A tyrosine in one of the target's loops marked the middle of the site, lying beneath the antibody's CDR-H3. The target was a bacteriophage SP-beta YorD domain-containing protein from Aneurinibacillus, and the binder was an antibody Fv. No experiment stands behind these structures or binding outcomes; all are predictions.

Target: MVIQVHRVDKDGFYMEPVLIEQNDVIEDENIVTIDPPEGLYKPRWLDGEWLEGLTSEEIEEIKKTVPQEPDPIEQLQAENAALMMQVAQLEAKNEQQAGDTAFLILKNVELEAQATQTAQEQASLLMELTMKGVL

Starting design: VH: QVQLVQSGAEVKKPGSSVKVSCKASGGIYSYYSISWVRQAPGQGLEYLGWINLENGTTKYNEKFKGRVTITADKSTSTAYMELSSLRSEDTAVYYCARPLYGPYRGGGLYYWGQGTMVTVSS VL: DVVMTQSPLSLPVTLGQPASISCRSSQSLVYTNGNNLLYWFQQRPGQSPRRLIYKASNRDSGVPDRFSGSGSGTDFTLKISRVEAEDVGVYYCMQARSILETFGQGTKLEIK

In silico complex, binder last:
């Protein structure tokens, strides 16, 4: 079973996820099997635990960015882009269905022609047998 | 507020490349990660890759087998995703996203860009 | 690759009625301290995805409490206790247990 663990740099800061086999022996000091808790801006592994690597001032600076509602025009533009994608998706499906329908129509015409030919051959054979076997 | 603003829609020919940008605003850029996700018309979400903005480390979806390259420019707080050797099935909306906190991916994709429509047609 | 399978793929629901969406993973999503690395997203028509639930059962800030997540291991459920008109959209589960994340196919919720 493959599990996700975490690589840190030499100062303990989070670098990347790494996959290992569950039974692997982990001897690298820079591999941490304990998941970082929620809420850390710059996770740092130090002395057997995850700590916050940013100062209170750095965090407050990040938080000073007050959430704002998107400008109505920007929001409408984003919604329009998504709708254009939905239209493109529907157009692609419609084209595929049209192609499938055309193919099936052609196949049905071919099959009907083949059935007609088979029926004519059977009728001819039946007529021939009747004439020879009838009186 | 954290905002991820992506570059505009693109129309490309098969065989060419596209490079989509994702500019992060409102905070310290280099302490988190950016993920890239796409959505083909009428289809679900597909994860492309991830970059740690502090150190540039990347992870890519093997499905794309070297066609995806994710980079970042710290000086402009911008991440980029480049998809090469474009095919018609690469037509999709491409999203960037980041976790709520730091670079750890286990927190999921909390902030999303508005999406970039890339159309690949002859 | 961890395969995520959602059921149903289409979910018409009468306003005010409950809705339930199932998500099954091909591998256990259980991680350290019993956390399940399973996430739920909502994508309203014309919008980017929005995270609703993190680590299987935790609602994000601003998500109405009519949404709840449950499950463990390989079987997970998103429930909406009383569907409202604003809940129309596509819902995705995602695993983050393995590199890279994979999504379910999506469940389209519509009002009858």
């Amino acid at each position: 079973m493959v599990i996700q663990v975490h690589r840190v740099d030499k100062d303990g800061f989070y670098m990347e996820p790494v996959l290992i086999e569950q039974n692997d022996v982990i001897e690298d000091e820079n591999i941490v099997t304990i998941d970082p808790p929620e809420g850390l801006y710059k996770p740092r592994w130090l002395d057997g635990e995850w700590l916050e690597g940013l100062t209170s001032e750095e965090i407050e600076e990040i938080k000073k960015t007050v959430p704002q509602e998107p400008d109505p025009i920007e929001q409408l533009q984003a919604e329009n882009a998504a709708l254009m994608m939905q239209v493109a998706q529907l157009e692609a499906k419609n084209e595929q269905q049209a192609g499938d329908t055309a193919f099936l129509i052609l196949k049905n015409v071919e099959l009907e022609a083949q059935a007609t030919q088979t029926a004519q051959e059977q009728a001819s054979l039946l007529m021939e047998l009747t004439m020879k076997g009838v009186l | 507020q954290v905002q991820l603003v992506q570059s505009g829609a693109e129309v490309k020919k098969p065989g060419s490349s596209v490079k989509v940008s994702c500019k992060a605003s409102g905070g310290i850029y280099s302490y988190y990660s950016i993920s890239w996700v796409r959505q083909a018309p009428g289809q679900g979400l597909e994860y492309l890759g991830w970059i740690n903005l502090e150190n540039g480390t990347t992870k890519y979806n093997e499905k794309f087998k070297g066609r995806v390259t994710i980079t970042a420019d710290k000086s402009t707080s911008t991440a980029y995703m480049e998809l090469s050797s474009l095919r018609s099935e690469d037509t999709a909306v491409y999203y960037c996203a980041r976790p709520l906190y730091g670079p750890y991916r286990g927190g999921g994709l909390y902030y999303w860009g508005q999406g970039t429509m890339v159309t690949v047609s002859s | 690759d961890v395969v995520m399978t959602q059921s149903p793929l289409s979910l018409p629901v009468t306003l005010g009625q409950p809705a339930s969406i199932s998500c099954r993973s091909s591998q256990s999503l259980v991680y350290t301290n019993g956390n399940n690395l399973l996430y739920w997203f909502q994508q309203r028509p014309g919008q980017s995805p929005r995270r609703l639930i993190y680590k299987a059962s935790n609602r994000d800030s601003g998500v109405p409490d009519r949404f709840s997540g449950s499950g463990s291991g390989t079987d997970f459920t998103l429930k909406i206790s009383r569907v409202e008109a604003e809940d129309v959209g596509v819902y995705y589960c995602m695993q983050a247990r393995s590199i890279l994340e994979t999504f379910g196919q999506g469940t389209k919720l519509e009002i009858k």

Binder residues are marked HC (heavy chain) or LC (light chain), and unmarked residues are the target's. Numbering is sequential along each chain.

Swapping in LC Y31D was predicted to make the starting design a far stronger binder. The CDR-L1 tyrosine had rested against Gln4 and Asp35 and hydrogen-bonded to His6 and the backbone of Gln4 and Thr33. The aspartate touched only Asp35, a like-charge pairing that hardly explained the gain. However, the pose shifted: LC Thr32 formed hydrogen bonds with Asp35, and HC Tyr101 reached Glu38. Removing the ring may have allowed a better fit overall. The change was kept.

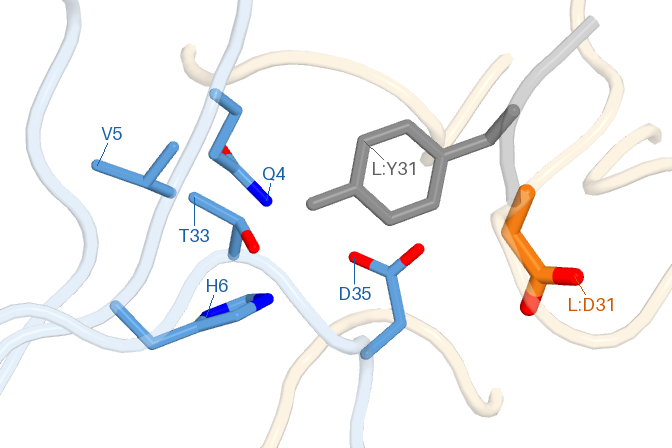
LC Y31D is shown with the old side chain in gray, the new one in orange, and target Gln4, His6, Thr33 and Asp35 in blue. Each close-up shows one of several predicted models, with close polar atoms joined by dashes; the text goes by what most predictions agree on, which may be fewer bonds.

HC N55Y, within CDR-H2, favored predicted binding over the best design so far. The asparagine had only grazed Tyr14 and Met15, whereas the tyrosine lay against Asp9 and Met15 and hydrogen-bonded to Asp9. The pose moved again, and HC Thr57 gained a hydrogen bond to the Met15 backbone. The ring probably covered surface that asparagine could not reach. This change was also carried forward.

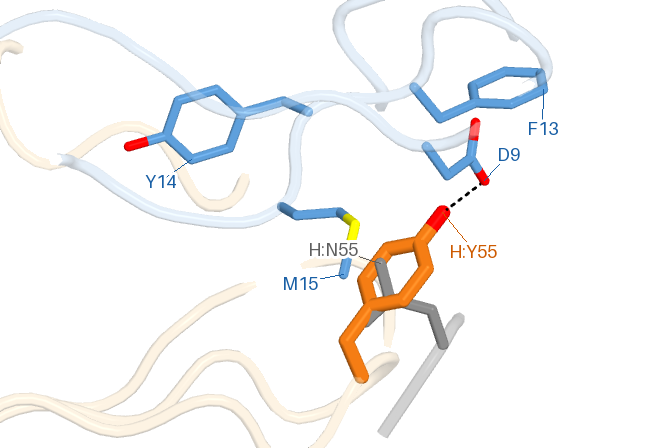
HC N55Y is shown beside target Asp9, Phe13, Tyr14 and Met15.

HC Y104L made the modelled binder far looser than the best design so far. This CDR-H3 tyrosine had sat against His6, Tyr14 and Pro36. Leucine kept the latter two and added Pro43, but lost His6. Backbone hydrogen bonds from HC Gly102 to Leu40 and from LC Arg97 to Gln4 also disappeared, suggesting that the flat ring seated the loops in a way a branched side chain could not. The tyrosine stayed.

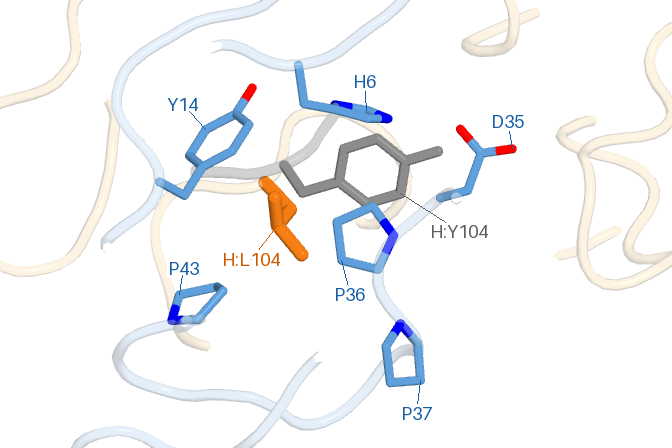
HC Y104L is shown among target His6, Tyr14, Pro36 and Pro43.

In the HC T57V mutant, computed recognition of the target roughly equalled that of the best design so far. Valine gave up this CDR-H2 threonine's hydrogen bond to the Met15 backbone, but touched Met15 as well as Glu16, while HC Tyr31 gained a hydrogen bond to Lys42. Gains and losses may have cancelled, and the change was dropped.

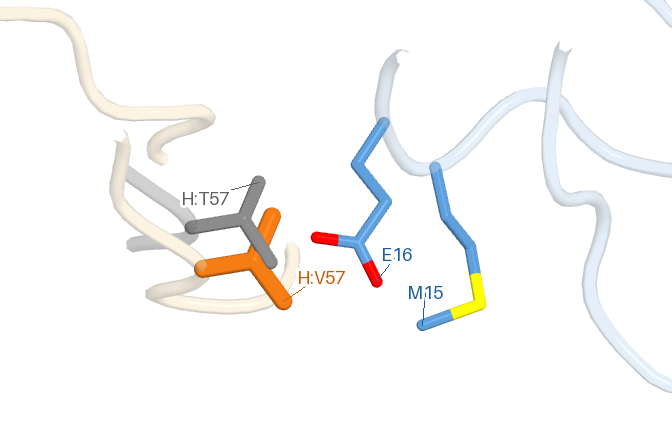
HC T57V is shown next to target Met15 and Glu16.

The HC R105P mutant was predicted to bind the target better. Arginine had offered a hydrogen bond to Gln4; proline instead nestled against Tyr14 and Pro17. Proline pairs well with aromatic rings and restricts the backbone, so it may have both improved nonpolar packing and steadied CDR-H3. This mutant became the best design so far.

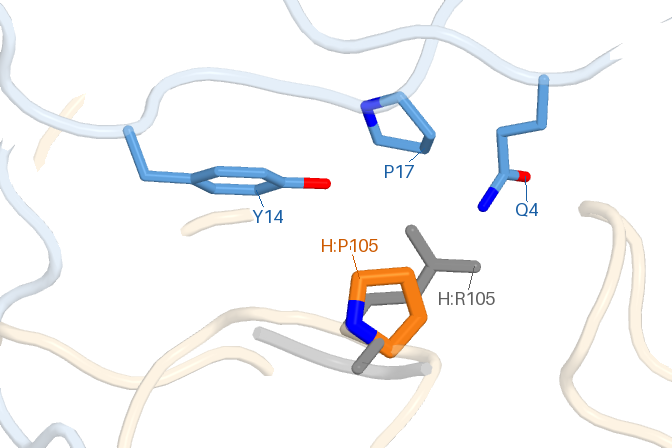
HC R105P is shown with target Gln4, Tyr14 and Pro17.

Introducing HC Y29M left an about equally good binder in the predictions. The CDR-H1 tyrosine had touched Tyr41 and Ile62, and methionine retained only Ile62. The ring's contact with Tyr41 seemed to add little, but the change brought no advantage and was set aside.

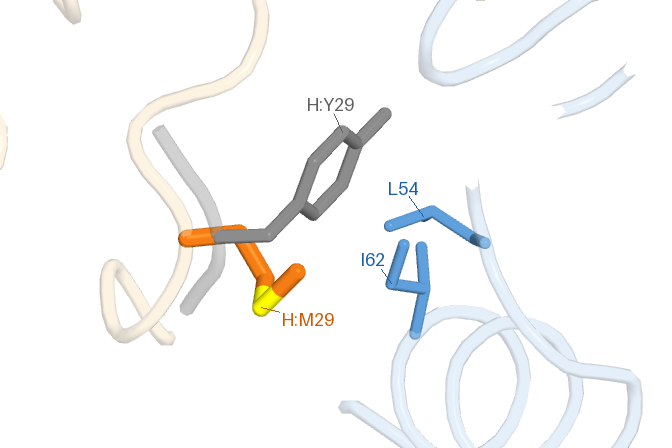
HC Y29M is shown near target Leu54 and Ile62, with the old binder laid onto the new pose.

HC Y29V, at the same position, had an essentially neutral influence on predicted binding. The short valine lost Tyr41 and scarcely reached Ile62. Together with the methionine result, this suggested that neither contact bore much load. Tyrosine was retained.

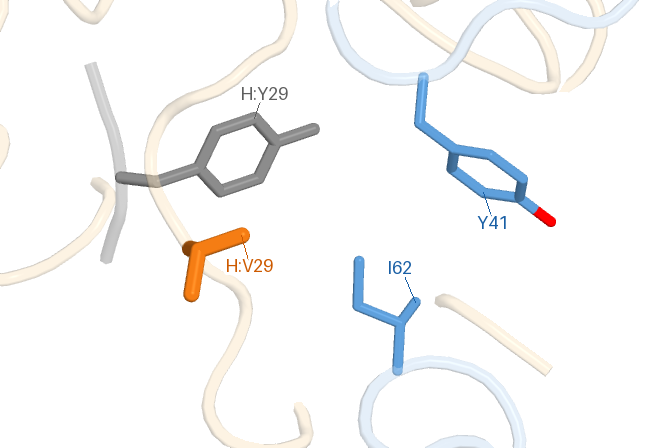
HC Y29V is shown beside target Tyr41 and Ile62.

HC Y55F made the modelled binder neither clearly tighter nor looser. Without the hydroxyl, the hydrogen bond to Asp9 was gone, yet the ring still met Asp9 and Met15 and now touched Phe13. The earlier gain over asparagine therefore probably owed more to the ring than to the hydrogen bond. The design kept its tyrosine.

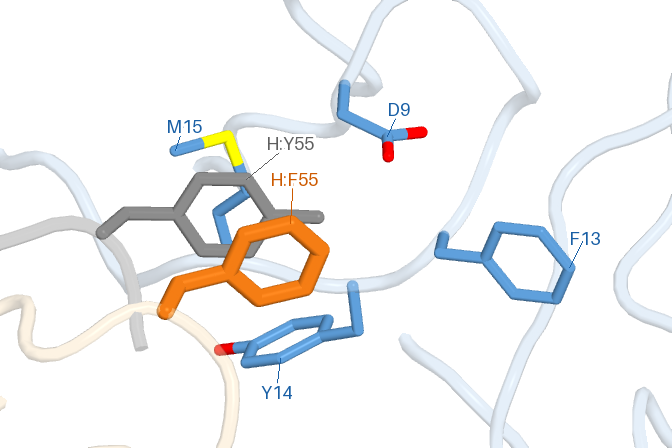
HC Y55F is shown among target Asp9, Phe13, Tyr14 and Met15.

With LC Q27E, predicted recognition was on a par with the best design so far. The CDR-L1 glutamine had merely brushed Val2, and glutamate made no lasting contact, so the added charge apparently found no partner. It was not adopted.

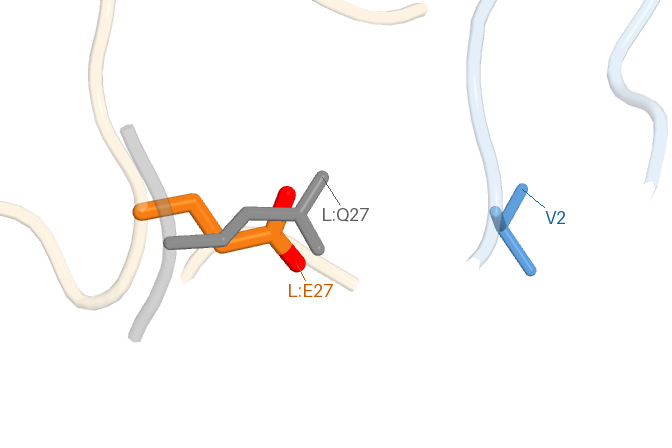
LC Q27E is shown with target Val2.

The LC I99W mutant was computed to bind the target worse. In CDR-L3, isoleucine had fitted against Pro17 and Leu19. Tryptophan preserved the backbone hydrogen bond to Gln4 but lost both nonpolar contacts, and HC Lys59 lost its packing and salt bridge with Glu16. The indole was probably too bulky for this small hydrophobic patch, and isoleucine stayed.

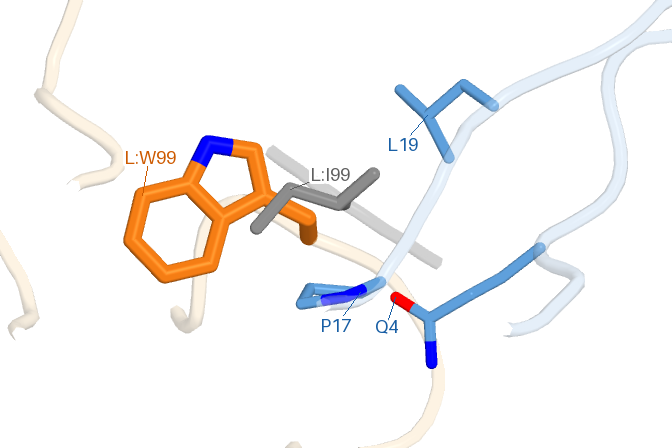
LC I99W is shown next to target Gln4, Pro17 and Leu19.

Swapping in LC T32S left predicted binding about as strong as before. Serine reproduced threonine's hydrogen bonds with Asp35 and lost only the packing against it. The hydroxyl and backbone thus appeared to matter more than the methyl group. Threonine remained.

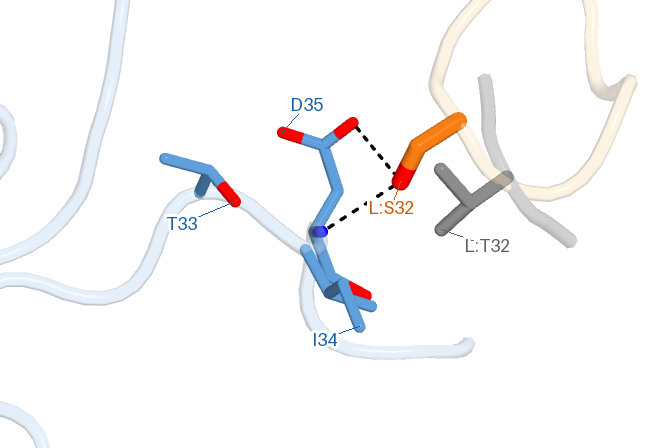
LC T32S is shown alongside target Thr33, Ile34 and Asp35.

HC Y111W, at the base of CDR-H3, was roughly neutral for modelled binding. Neither ring engaged the target consistently, which likely explained why the extra bulk was tolerated. The change was not kept.

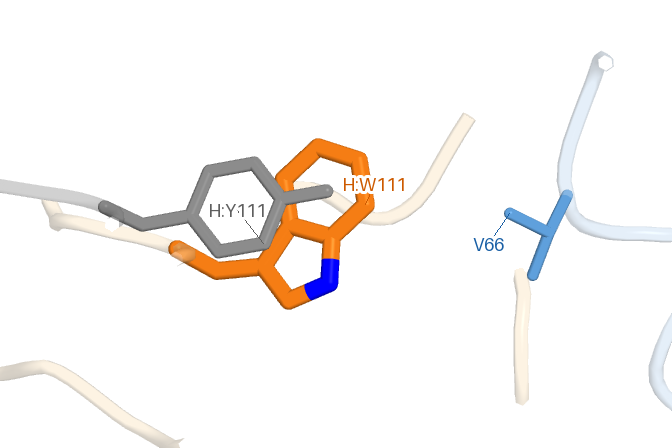
HC Y111W is shown with target Val66.

LC K55R was expected to make the binder neither tighter nor looser than the best design so far. Both side chains at this CDR-L2 position lay against Glu38 and formed a salt bridge with it, so either positive group seemed to serve. New HC framework contacts with Ala81 and Met85, outside the main site, brought no evident benefit. Lysine was retained.

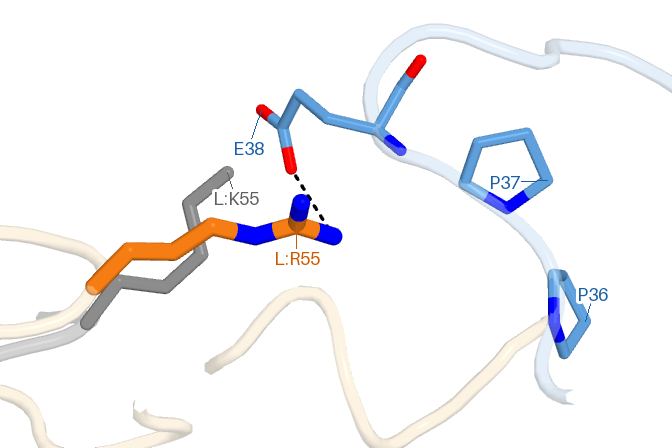
LC K55R is shown beside target Pro36, Pro37 and Glu38.

In the HC G102F mutant, predicted recognition was far poorer than in the best design so far. Glycine had joined the CDR-H3 backbone to that of Leu40 through a hydrogen bond. Phenylalanine touched Tyr41 and Pro43, but that bond was lost. The close approach of the backbones may have required glycine's small size or conformational freedom. The change was rejected.

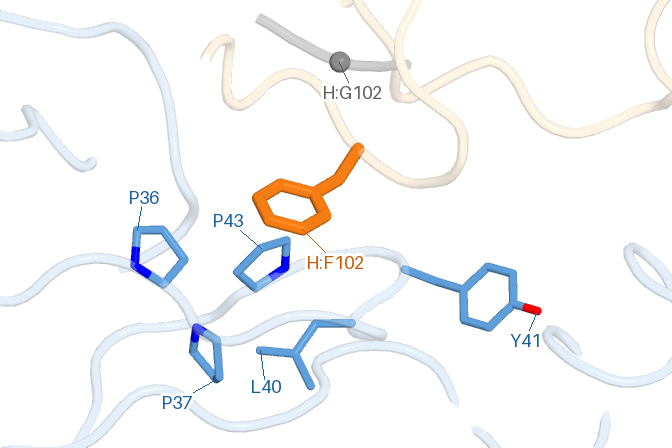
HC G102F is shown among target Pro36, Leu40, Tyr41 and Pro43.

The LC Q27D mutant was predicted to bind about as well as the best design so far. Like glutamate, aspartate gave up the faint contact with Val2 and made no stable replacement, consistent with a peripheral position. Glutamine stayed.

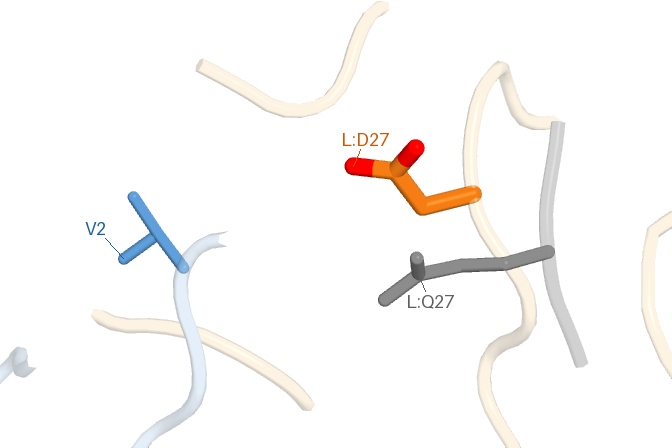
LC Q27D is shown with target Val2.

The best design overall was LC Y31D + HC N55Y + HC R105P. It was predicted to bind far better than the start, and its interface was modelled with confidence.

Final design: VH: QVQLVQSGAEVKKPGSSVKVSCKASGGIYSYYSISWVRQAPGQGLEYLGWINLEYGTTKYNEKFKGRVTITADKSTSTAYMELSSLRSEDTAVYYCARPLYGPYPGGGLYYWGQGTMVTVSS VL: DVVMTQSPLSLPVTLGQPASISCRSSQSLVDTNGNNLLYWFQQRPGQSPRRLIYKASNRDSGVPDRFSGSGSGTDFTLKISRVEAEDVGVYYCMQARSILETFGQGTKLEIK

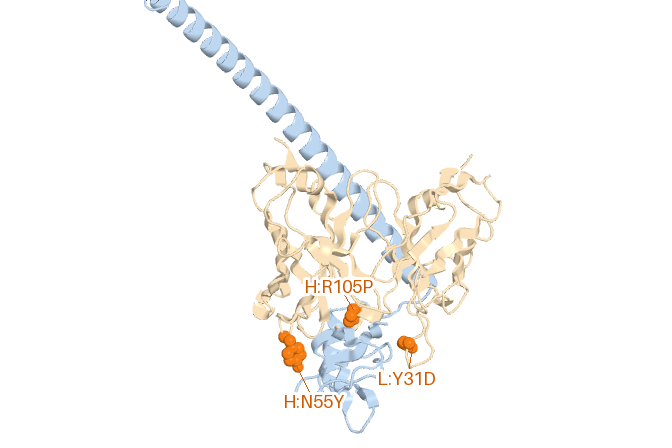
The final complex is shown with the target in pale blue, the binder in pale orange, and the side chains from LC Y31D + HC N55Y + HC R105P as orange spheres.

The predictions favored a CDR-H3 fitted closely to the target: glycine at HC 102 for the backbone bond to Leu40, tyrosine at HC 104 against His6, Tyr14 and Pro36, and proline at HC 105 against Tyr14 and Pro17. Around it, they favored an aromatic ring at HC 55 over Met15, a compact hydrophobic residue at LC 99 against Pro17 and Leu19, and the smaller aspartate over tyrosine at LC 31. Either small hydroxyl residue served at LC 32 facing Asp35, as did lysine or arginine at LC 55 facing Glu38, while the changes tried at HC 29, HC 57, HC 111 and LC 27 made little difference. The predictions argued against adding bulk at HC 102 or LC 99, and against giving up the ring at HC 104.